# Mutations at the interface of a minibinder with SecB

The binder covers one face and an edge of a β-sheet in SecB, a protein-export chaperone of Gammaproteobacteria. This surface has a centre of alanine and other nonpolar residues, bordered by acidic side chains, with basic residues on nearby helices. The 74-residue binder lays its first helix across the face and pairs its first strand with the edge. All structures here are computer models, and every effect on binding is predicted from them rather than measured.

Target sequence: MRLTLHSTKVLNLSLKQHGVPEEVGNADVWIPESLPSDEKVESKFALNHTAAYAEDSSRAFAIIFDFSTVLPEQSLELELEYLAEFKTDEDISDEFKQSGFPKVNAPAIAFPYLRAFISNLLLSGGHNPVLLPSINFAARNAERDN

Starting binder sequence: NREAEEIRRSVRLAARYLALRLRERARRGERRGRGRERMVLEPPNGQTLPVDFDFTYYVDENGLFNVDIEPTIQ

Here is the predicted structure of the unmutated complex.
Amino acid sequence: MRLTLHSTKVLNLSLKQHGVPEEVGNADVWIPESLPSDEKVESKFALNHTAAYAEDSSRAFAIIFDFSTVLPEQSLELELEYLAEFKTDEDISDEFKQSGFPKVNAPAIAFPYLRAFISNLLLSGGHNPVLLPSINFAARNAERDN
Amino acid sequence: NREAEEIRRSVRLAARYLALRLRERARRGERRGRGRERMVLEPPNGQTLPVDFDFTYYVDENGLFNVDIEPTIQ
Repeated sequence: MRLTLHSTKVLNLSLKQHGVPEEVGNADVWIPESLPSDEKVESKFALNHTAAYAEDSSRAFAIIFDFSTVLPEQSLELELEYLAEFKTDEDISDEFKQSGFPKVNAPAIAFPYLRAFISNLLLSGGHNPVLLPSINFAARNAERDN
Repeated sequence: NREAEEIRRSVRLAARYLALRLRERARRGERRGRGRERMVLEPPNGQTLPVDFDFTYYVDENGLFNVDIEPTIQ
């Protein structure tokens, strides 16, 4: 079985900046909502994926990432739904759907594109880019089985 | 609860994927359509979820794509 990453697309994107200035009467005054702490603040993110198999597509399937993060140093919140469509060189069976191909290989193939998109999005938006850490999809899949 | 929330999210994601596929279908020729698309989803919890999507779509007089998708979990 050969997997080919056919395309990637954004299905939904939300980038929110927190701590916007309050409108004041006769003066333009920026009032920050809060100041960052000097204590360690860990950036946290959530990343999950759903595999989707359309009945009328015998040799294609989708991995749809659902990503969210809060970037406290930049006061940003980012939500992203990211589609990766794959083609196969054989018909997709029920055994395939339960295999490591869609559960491990496909997410792992698509993840670098998602990682690069997030970094480029932030940079192009005038913010500091963020590079997601490597993810072991095999380990994540093994945890789900328990 | 957490499982129900994950299921709802997976179904939403799949509906958005279907909308994209229908937009491409409209672009290639049939500027309106009605039907049912069946999908099997594998949400993050790994539980197989068969879903039927009833849809209608059309391209309006301004050339904008319009779609309505209603999921039914099997």

Each candidate mutates the binder and is built from the best design so far.

## E37L

Binder Glu37, in the first strand, sits close to the like charge of target Asp56. Benchmarked against the starting design, the E37L candidate ranks higher for predicted binding and is carried forward. Leu37 rests against target Glu55 and Asp56, and the binder helix gains a salt bridge from Arg12 to target Asp66, although Ser10 loses its hydrogen bond to target Thr50. Replacing charge repulsion with packing probably accounts for the gain.

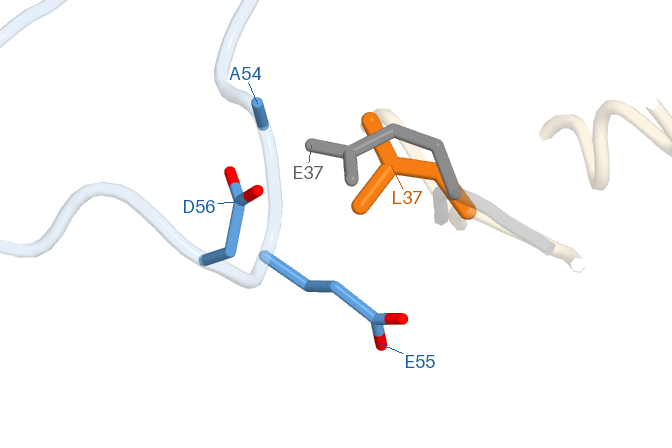
E37L beside target Ala54, Glu55 and Asp56, with the old side chain in gray, the new one in orange and target residues in blue. Each close-up shows one of several predicted models, with close polar atoms joined by dashes; some don't hold up in repeat predictions, and the text doesn't count them.

## R38I

Binder Arg38 pairs with target Glu55 through the backbone and also packs against it. For R38I, predicted affinity is lower than for the best design so far. Ile38 keeps the same contacts, while others are gained and lost elsewhere, so the contacts offer no clear explanation.

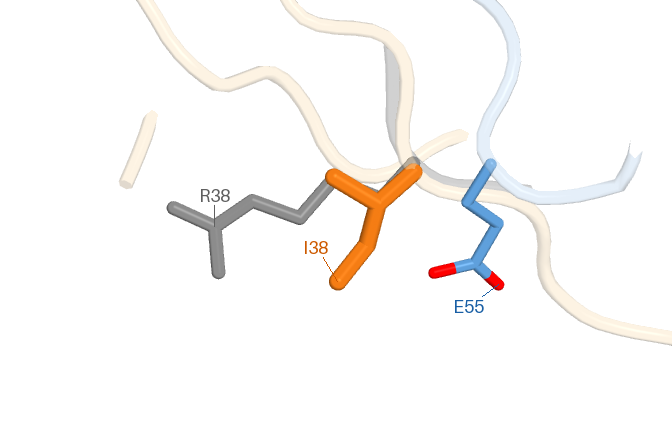
R38I beside target Glu55.

## L20S and T48V

Binder Leu20, in the helix, lies against target Lys9 and Leu11, while Thr48, in the second strand, grazes target Gln98. The pair is a predicted improvement on the best design so far, and both mutations are kept. Ser20 hydrogen-bonds to target Lys9, Val48 remains marginal, and binder Ser10 regains its bond to target Thr50. A small polar residue may suit the neighbouring lysine, but neither mutation is tested alone.

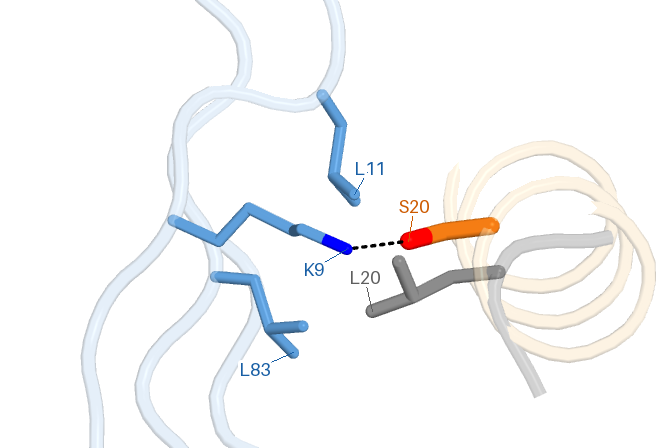
L20S with target Lys9, Leu11 and Leu83.

## S10L and Y17K

In the binder helix, Ser10 hydrogen-bonds to target Thr50, while Tyr17 covers target Ala62, Ile64 and Leu83 and hydrogen-bonds to Glu85. Compared with the best design so far, this candidate ranks far lower for predicted binding. It cannot be placed reliably on the target. Lysine may bring a charge into a nonpolar patch, and leucine may crowd the threonine; either or both could be responsible.

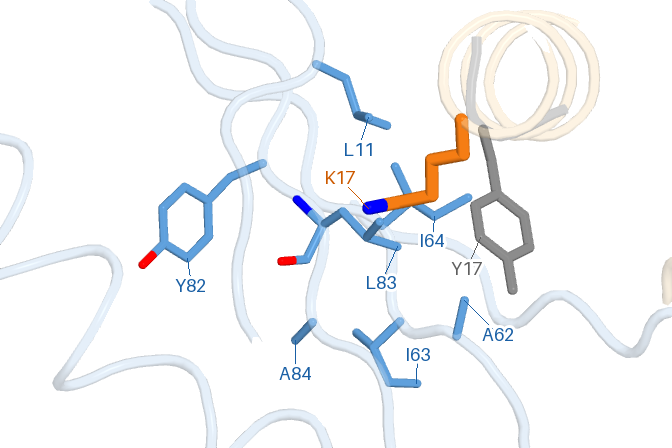
Y17K laid onto the earlier design's pose, with target residues including Ala62, Ile64 and Leu83.

## A14N and E42R

Binder Ala14, in the helix, lightly contacts target Ile64. Binder Glu42, in the first strand, makes backbone hydrogen bonds with target Thr50 and Ala51 and also bonds to Gln98. With A14N and E42R, expected affinity is far below that of the best design so far. No dependable pose emerges. Asparagine may fit poorly beneath the helix, or arginine may be repelled by nearby target lysines, but the effects cannot be separated.

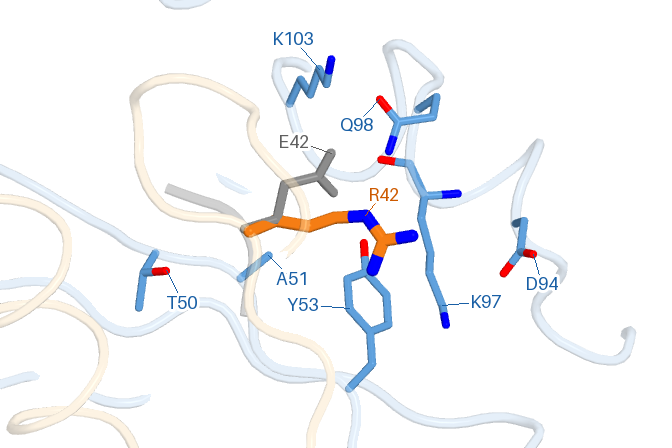
E42R laid onto the earlier design's pose, with target residues including Ala51, Lys97, Gln98 and Lys103.

## V48A

Binder Val48 only brushes target Gln98. V48A brings essentially no predicted change from the best design so far, and valine stays. Ala48 has no stable target contact. The position appears to contribute little, which hints that L20S mattered more in the earlier pair.

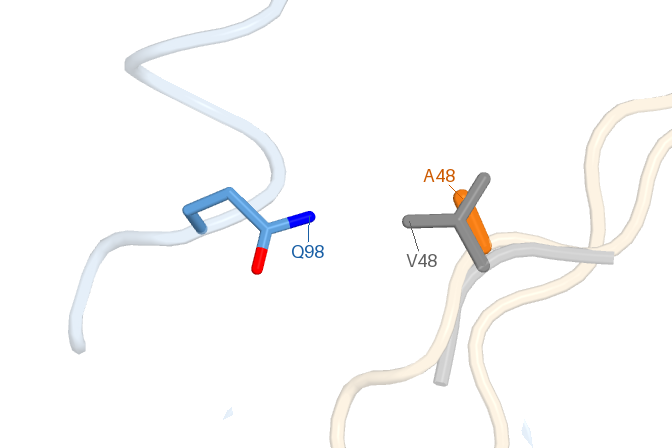
V48A near target Gln98.

## P43L

Binder Pro43, at the end of the first strand, makes glancing contact with target His49 and Thr50. Benchmarked against the best design so far, P43L ranks higher for modelled binding and is carried forward. Leu43 forms a backbone hydrogen bond to target Arg144, binder Glu42 gains a salt bridge to the same arginine, and binder Pro44 settles against target Asn48. Some helix contacts with target Asp66 are lost. Removing proline's backbone constraint may let this segment fit the target more closely.

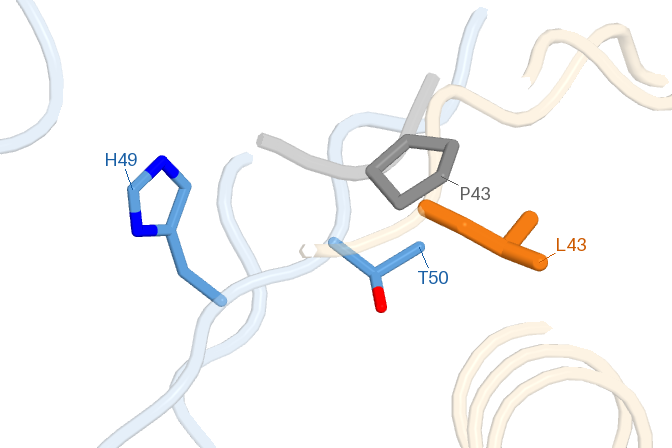
P43L with target His49 and Thr50.

## L41E

Binder Leu41, in the first strand, packs against target Ala52. For L41E, predicted affinity is far lower than for the best design so far. Glu41 only skims target Asn48, His49 and Thr50. The pose shifts, and binder Ser10 and Tyr17 lose their hydrogen bonds to the target. A carboxylate is probably too costly to bury at this nonpolar site.

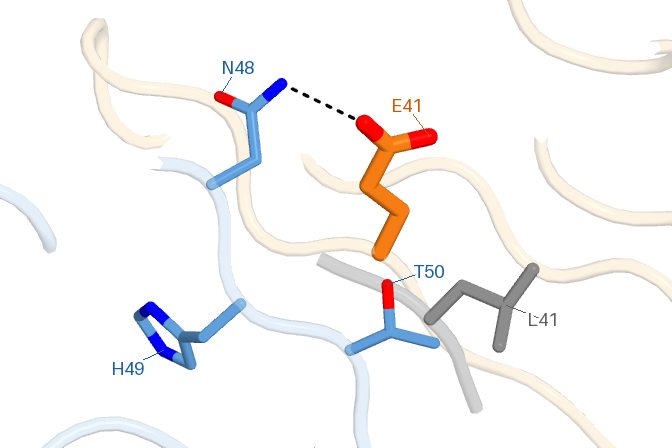
L41E with target Asn48, His49 and Thr50, the old binder laid onto the new pose.

## R9H and R12S

In the binder helix, Arg9 forms a salt bridge with target Asp66, and Arg12 now scarcely reaches target Glu81. Together, the mutations give no appreciable predicted change from the best design so far and are not kept. His9 hydrogen-bonds to and packs against target Asp66, while Ser12 has no lasting contact. The histidine contacts may make up for the lost salt bridge.

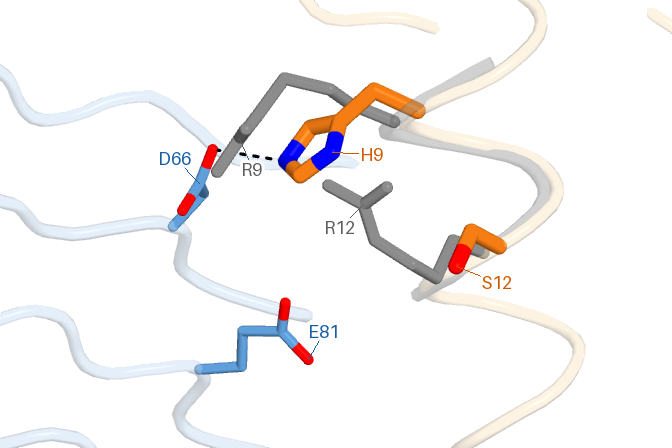
R9H and R12S with target Asp66 and Glu81.

## L41F

This mutation replaces binder Leu41, which rests on target Ala52, with an aromatic residue. Against the best design so far, the candidate ranks far lower for computed binding. Phe41 contacts target Thr50 and Ala52, but binder Ser10 loses its hold on Thr50, and binder Pro44 leaves target Asn48. The ring may displace its neighbours, suggesting that hydrophobicity alone is insufficient here.

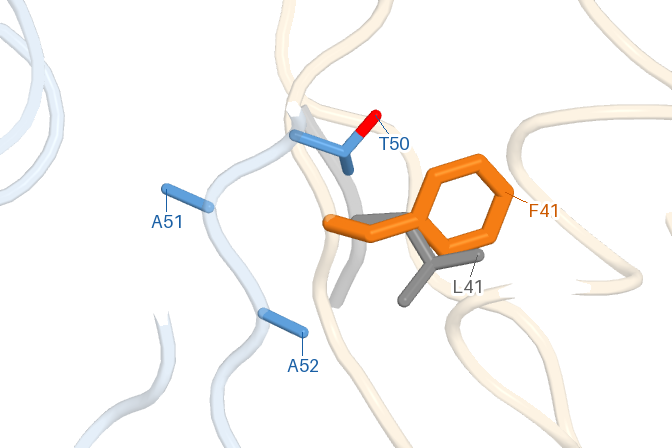
L41F with target Thr50, Ala51 and Ala52.

## L41Y

Tyrosine puts a ring and a hydroxyl where binder Leu41 meets target Ala52. The candidate's expected affinity is far lower than that of the best design so far. Tyr41 makes only faint contact with target Ala51 and Ala52, and binder Ser10 again parts from target Thr50. As with phenylalanine, the side chain seems too bulky for the site.

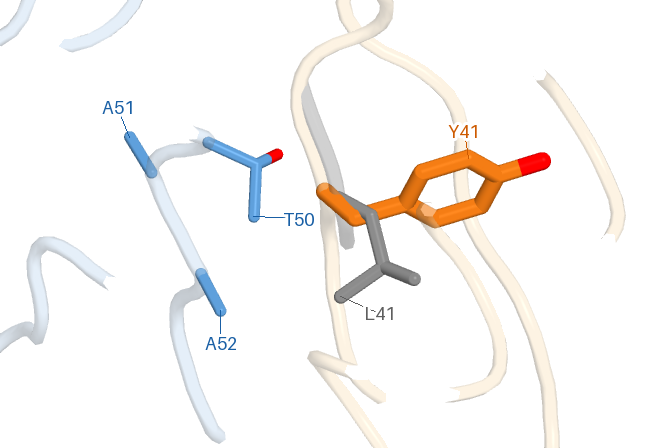
L41Y with target Thr50, Ala51 and Ala52.

## R38K and N45H

Binder Arg38 pairs with target Glu55, while Asn45, in a binder loop, grazes target Arg144. This candidate is predicted to be about level with the best design so far and is not adopted. Lys38 preserves the backbone pairing and packing, and His45 only brushes target Arg144 and Asp145. The nearly unchanged contacts are consistent with the outcome.

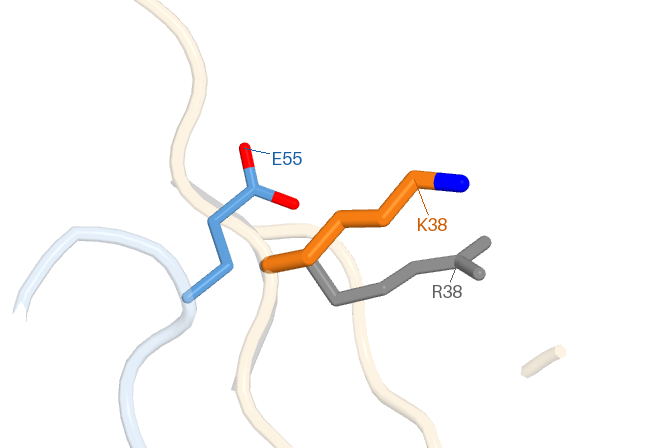
R38K beside target Glu55.

## E42D

Binder Glu42 pairs with the backbone of target Ala51 and now forms salt bridges with target Lys103 and Arg144. Benchmarked against the best design so far, E42D ranks about equally for predicted binding, and glutamate stays. The shorter Asp42 loses the lysine but keeps the arginine and the backbone pairing, so one salt bridge may be enough.

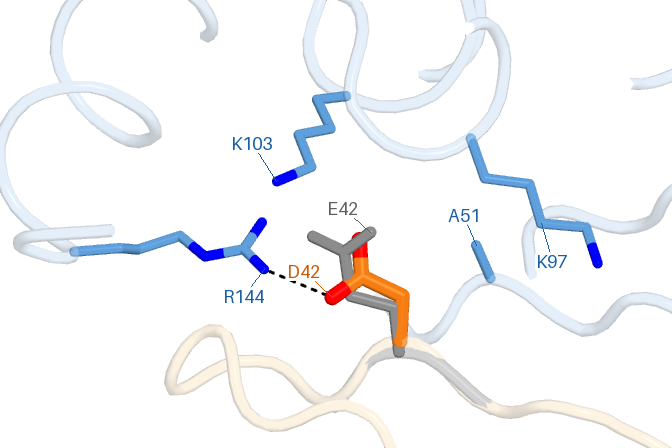
E42D with target Ala51, Lys97, Lys103 and Arg144.

## V40Y

Binder Val40, in the first strand, shares a backbone hydrogen bond with target Tyr53. For V40Y, modelled affinity is lower than for the best design so far. Tyr40 keeps that bond, packs against target Tyr53 and Glu55, and hydrogen-bonds to the latter. However, binder Ser10 and Pro44 lose contact with target Thr50 and Asn48, respectively. The local gains may come at the expense of the wider fit.

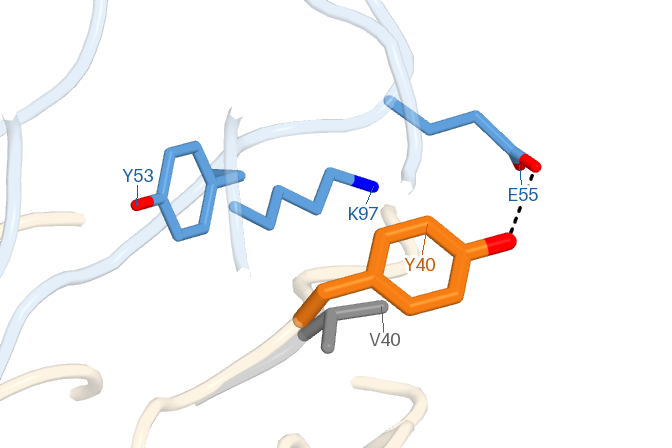
V40Y with target Tyr53, Glu55 and Lys97.

## R9Q and R21D

Binder helix residues Arg9 and Arg21 form salt bridges with target Asp66 and Asp56, respectively. The double mutation is a predicted regression from the best design so far. Gln9 hydrogen-bonds to and lies against target Asp66, whereas Asp21 has no stable contact. Since His9 makes similar contacts in a neutral candidate, charge reversal near target Asp56 is the likelier cause, though it is not isolated.

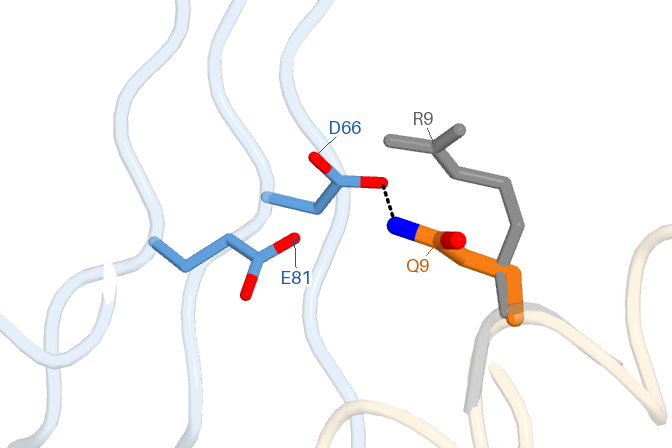
R9Q with target Asp66 and Glu81.

## V40T

Threonine replaces binder Val40, the backbone partner of target Tyr53, with a polar residue of similar shape. Compared with the best design so far, V40T ranks about the same for predicted binding and is not kept. Thr40 retains the pairing. Alongside V40Y, this suggests that size matters more than polarity here.

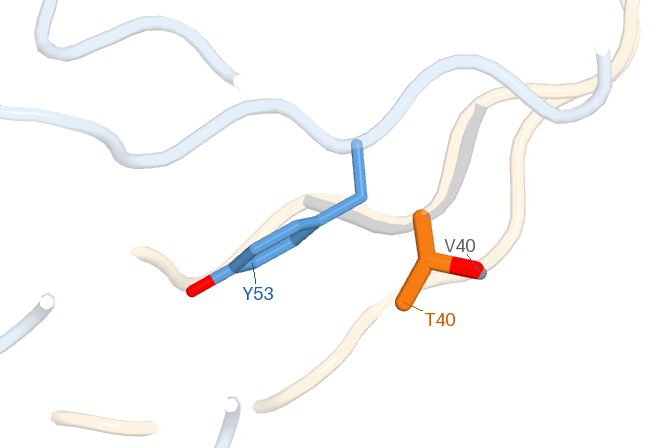
V40T beside target Tyr53.

## R38A

This mutation shortens binder Arg38, which pairs with and rests against target Glu55. Computed affinity is similar to that of the best design so far, and arginine stays. Ala38 keeps both interactions, so the long, charged side chain appears dispensable. With lysine also tolerated, the isoleucine penalty may reflect branching close to the backbone.

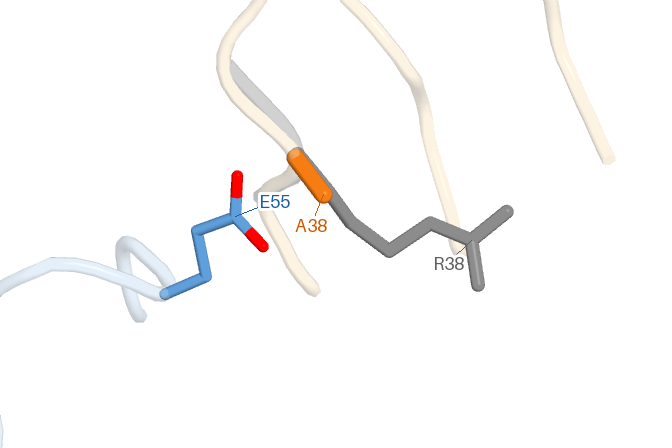
R38A beside target Glu55.

## R25K and L41R

Binder Arg25, in the helix, lightly touches target Asp56, and Leu41 sits on target Ala52. The candidate is a large predicted regression from the best design so far. Lys25 forms a salt bridge with target Asp56, while Arg41 forms one with Asp66 and hydrogen-bonds to Thr50. Yet the pose shifts, and binder Ser10 and Tyr17 lose their hydrogen bonds. The resemblance to L41E points to position 41, although R25K is not tested alone.

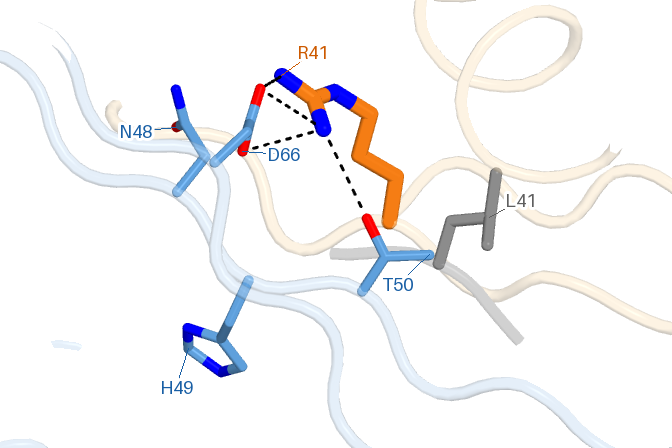
L41R with target Asn48, His49, Thr50 and Asp66, the old binder laid onto the new pose.

## The design with L20S, E37L, P43L and T48V

The P43L candidate, carrying these four mutations, is the best overall. Its predicted binding is far better than that of the starting design, and its interface is modelled with confidence.

Final binder sequence: NREAEEIRRSVRLAARYLASRLRERARRGERRGRGRLRMVLELPNGQVLPVDFDFTYYVDENGLFNVDIEPTIQ

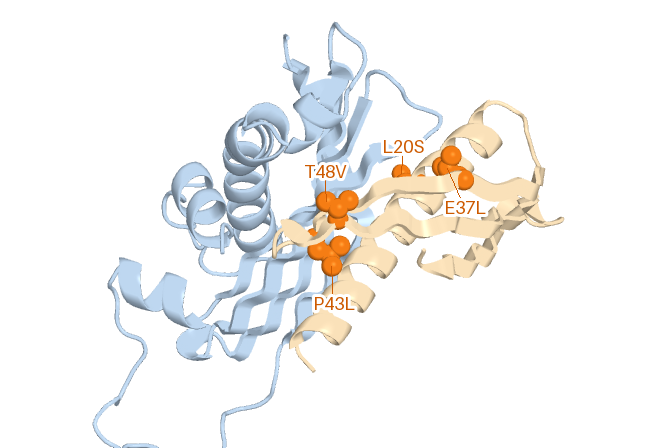
The final complex, with the target in pale blue, the binder in pale orange and side chains that differ from the start as orange spheres.

## What SecB wants from a binder

The predictions favor a binder strand paired through residues 38, 40 and 42 with the backbones of target Glu55, Tyr53 and Ala51. Binder position 38 accepts arginine, lysine or alanine, position 40 a compact valine or threonine, and position 42 either acidic residue, within reach of target Arg144. Leucine is favored at binder positions 37 and 43, and especially at 41, where every candidate with an aromatic or charged replacement fares far worse.

On the helix, the favored design lays Leu13 and Tyr17 over the nonpolar patch around target Ile64. Binder Ser10 and Ser20 hydrogen-bond to target Thr50 and Lys9, while Arg9 and Arg21 meet target Asp66 and Asp56. These preferences are less certain, because they rest on modelled contacts and paired mutations.

The predictions argue against acidic residues near target Asp56, isoleucine at binder position 38, a large ring at 40, and replacing Ser10 and Tyr17 together. They favor preserving the joint fit of helix and strand over adding local contacts that disturb it.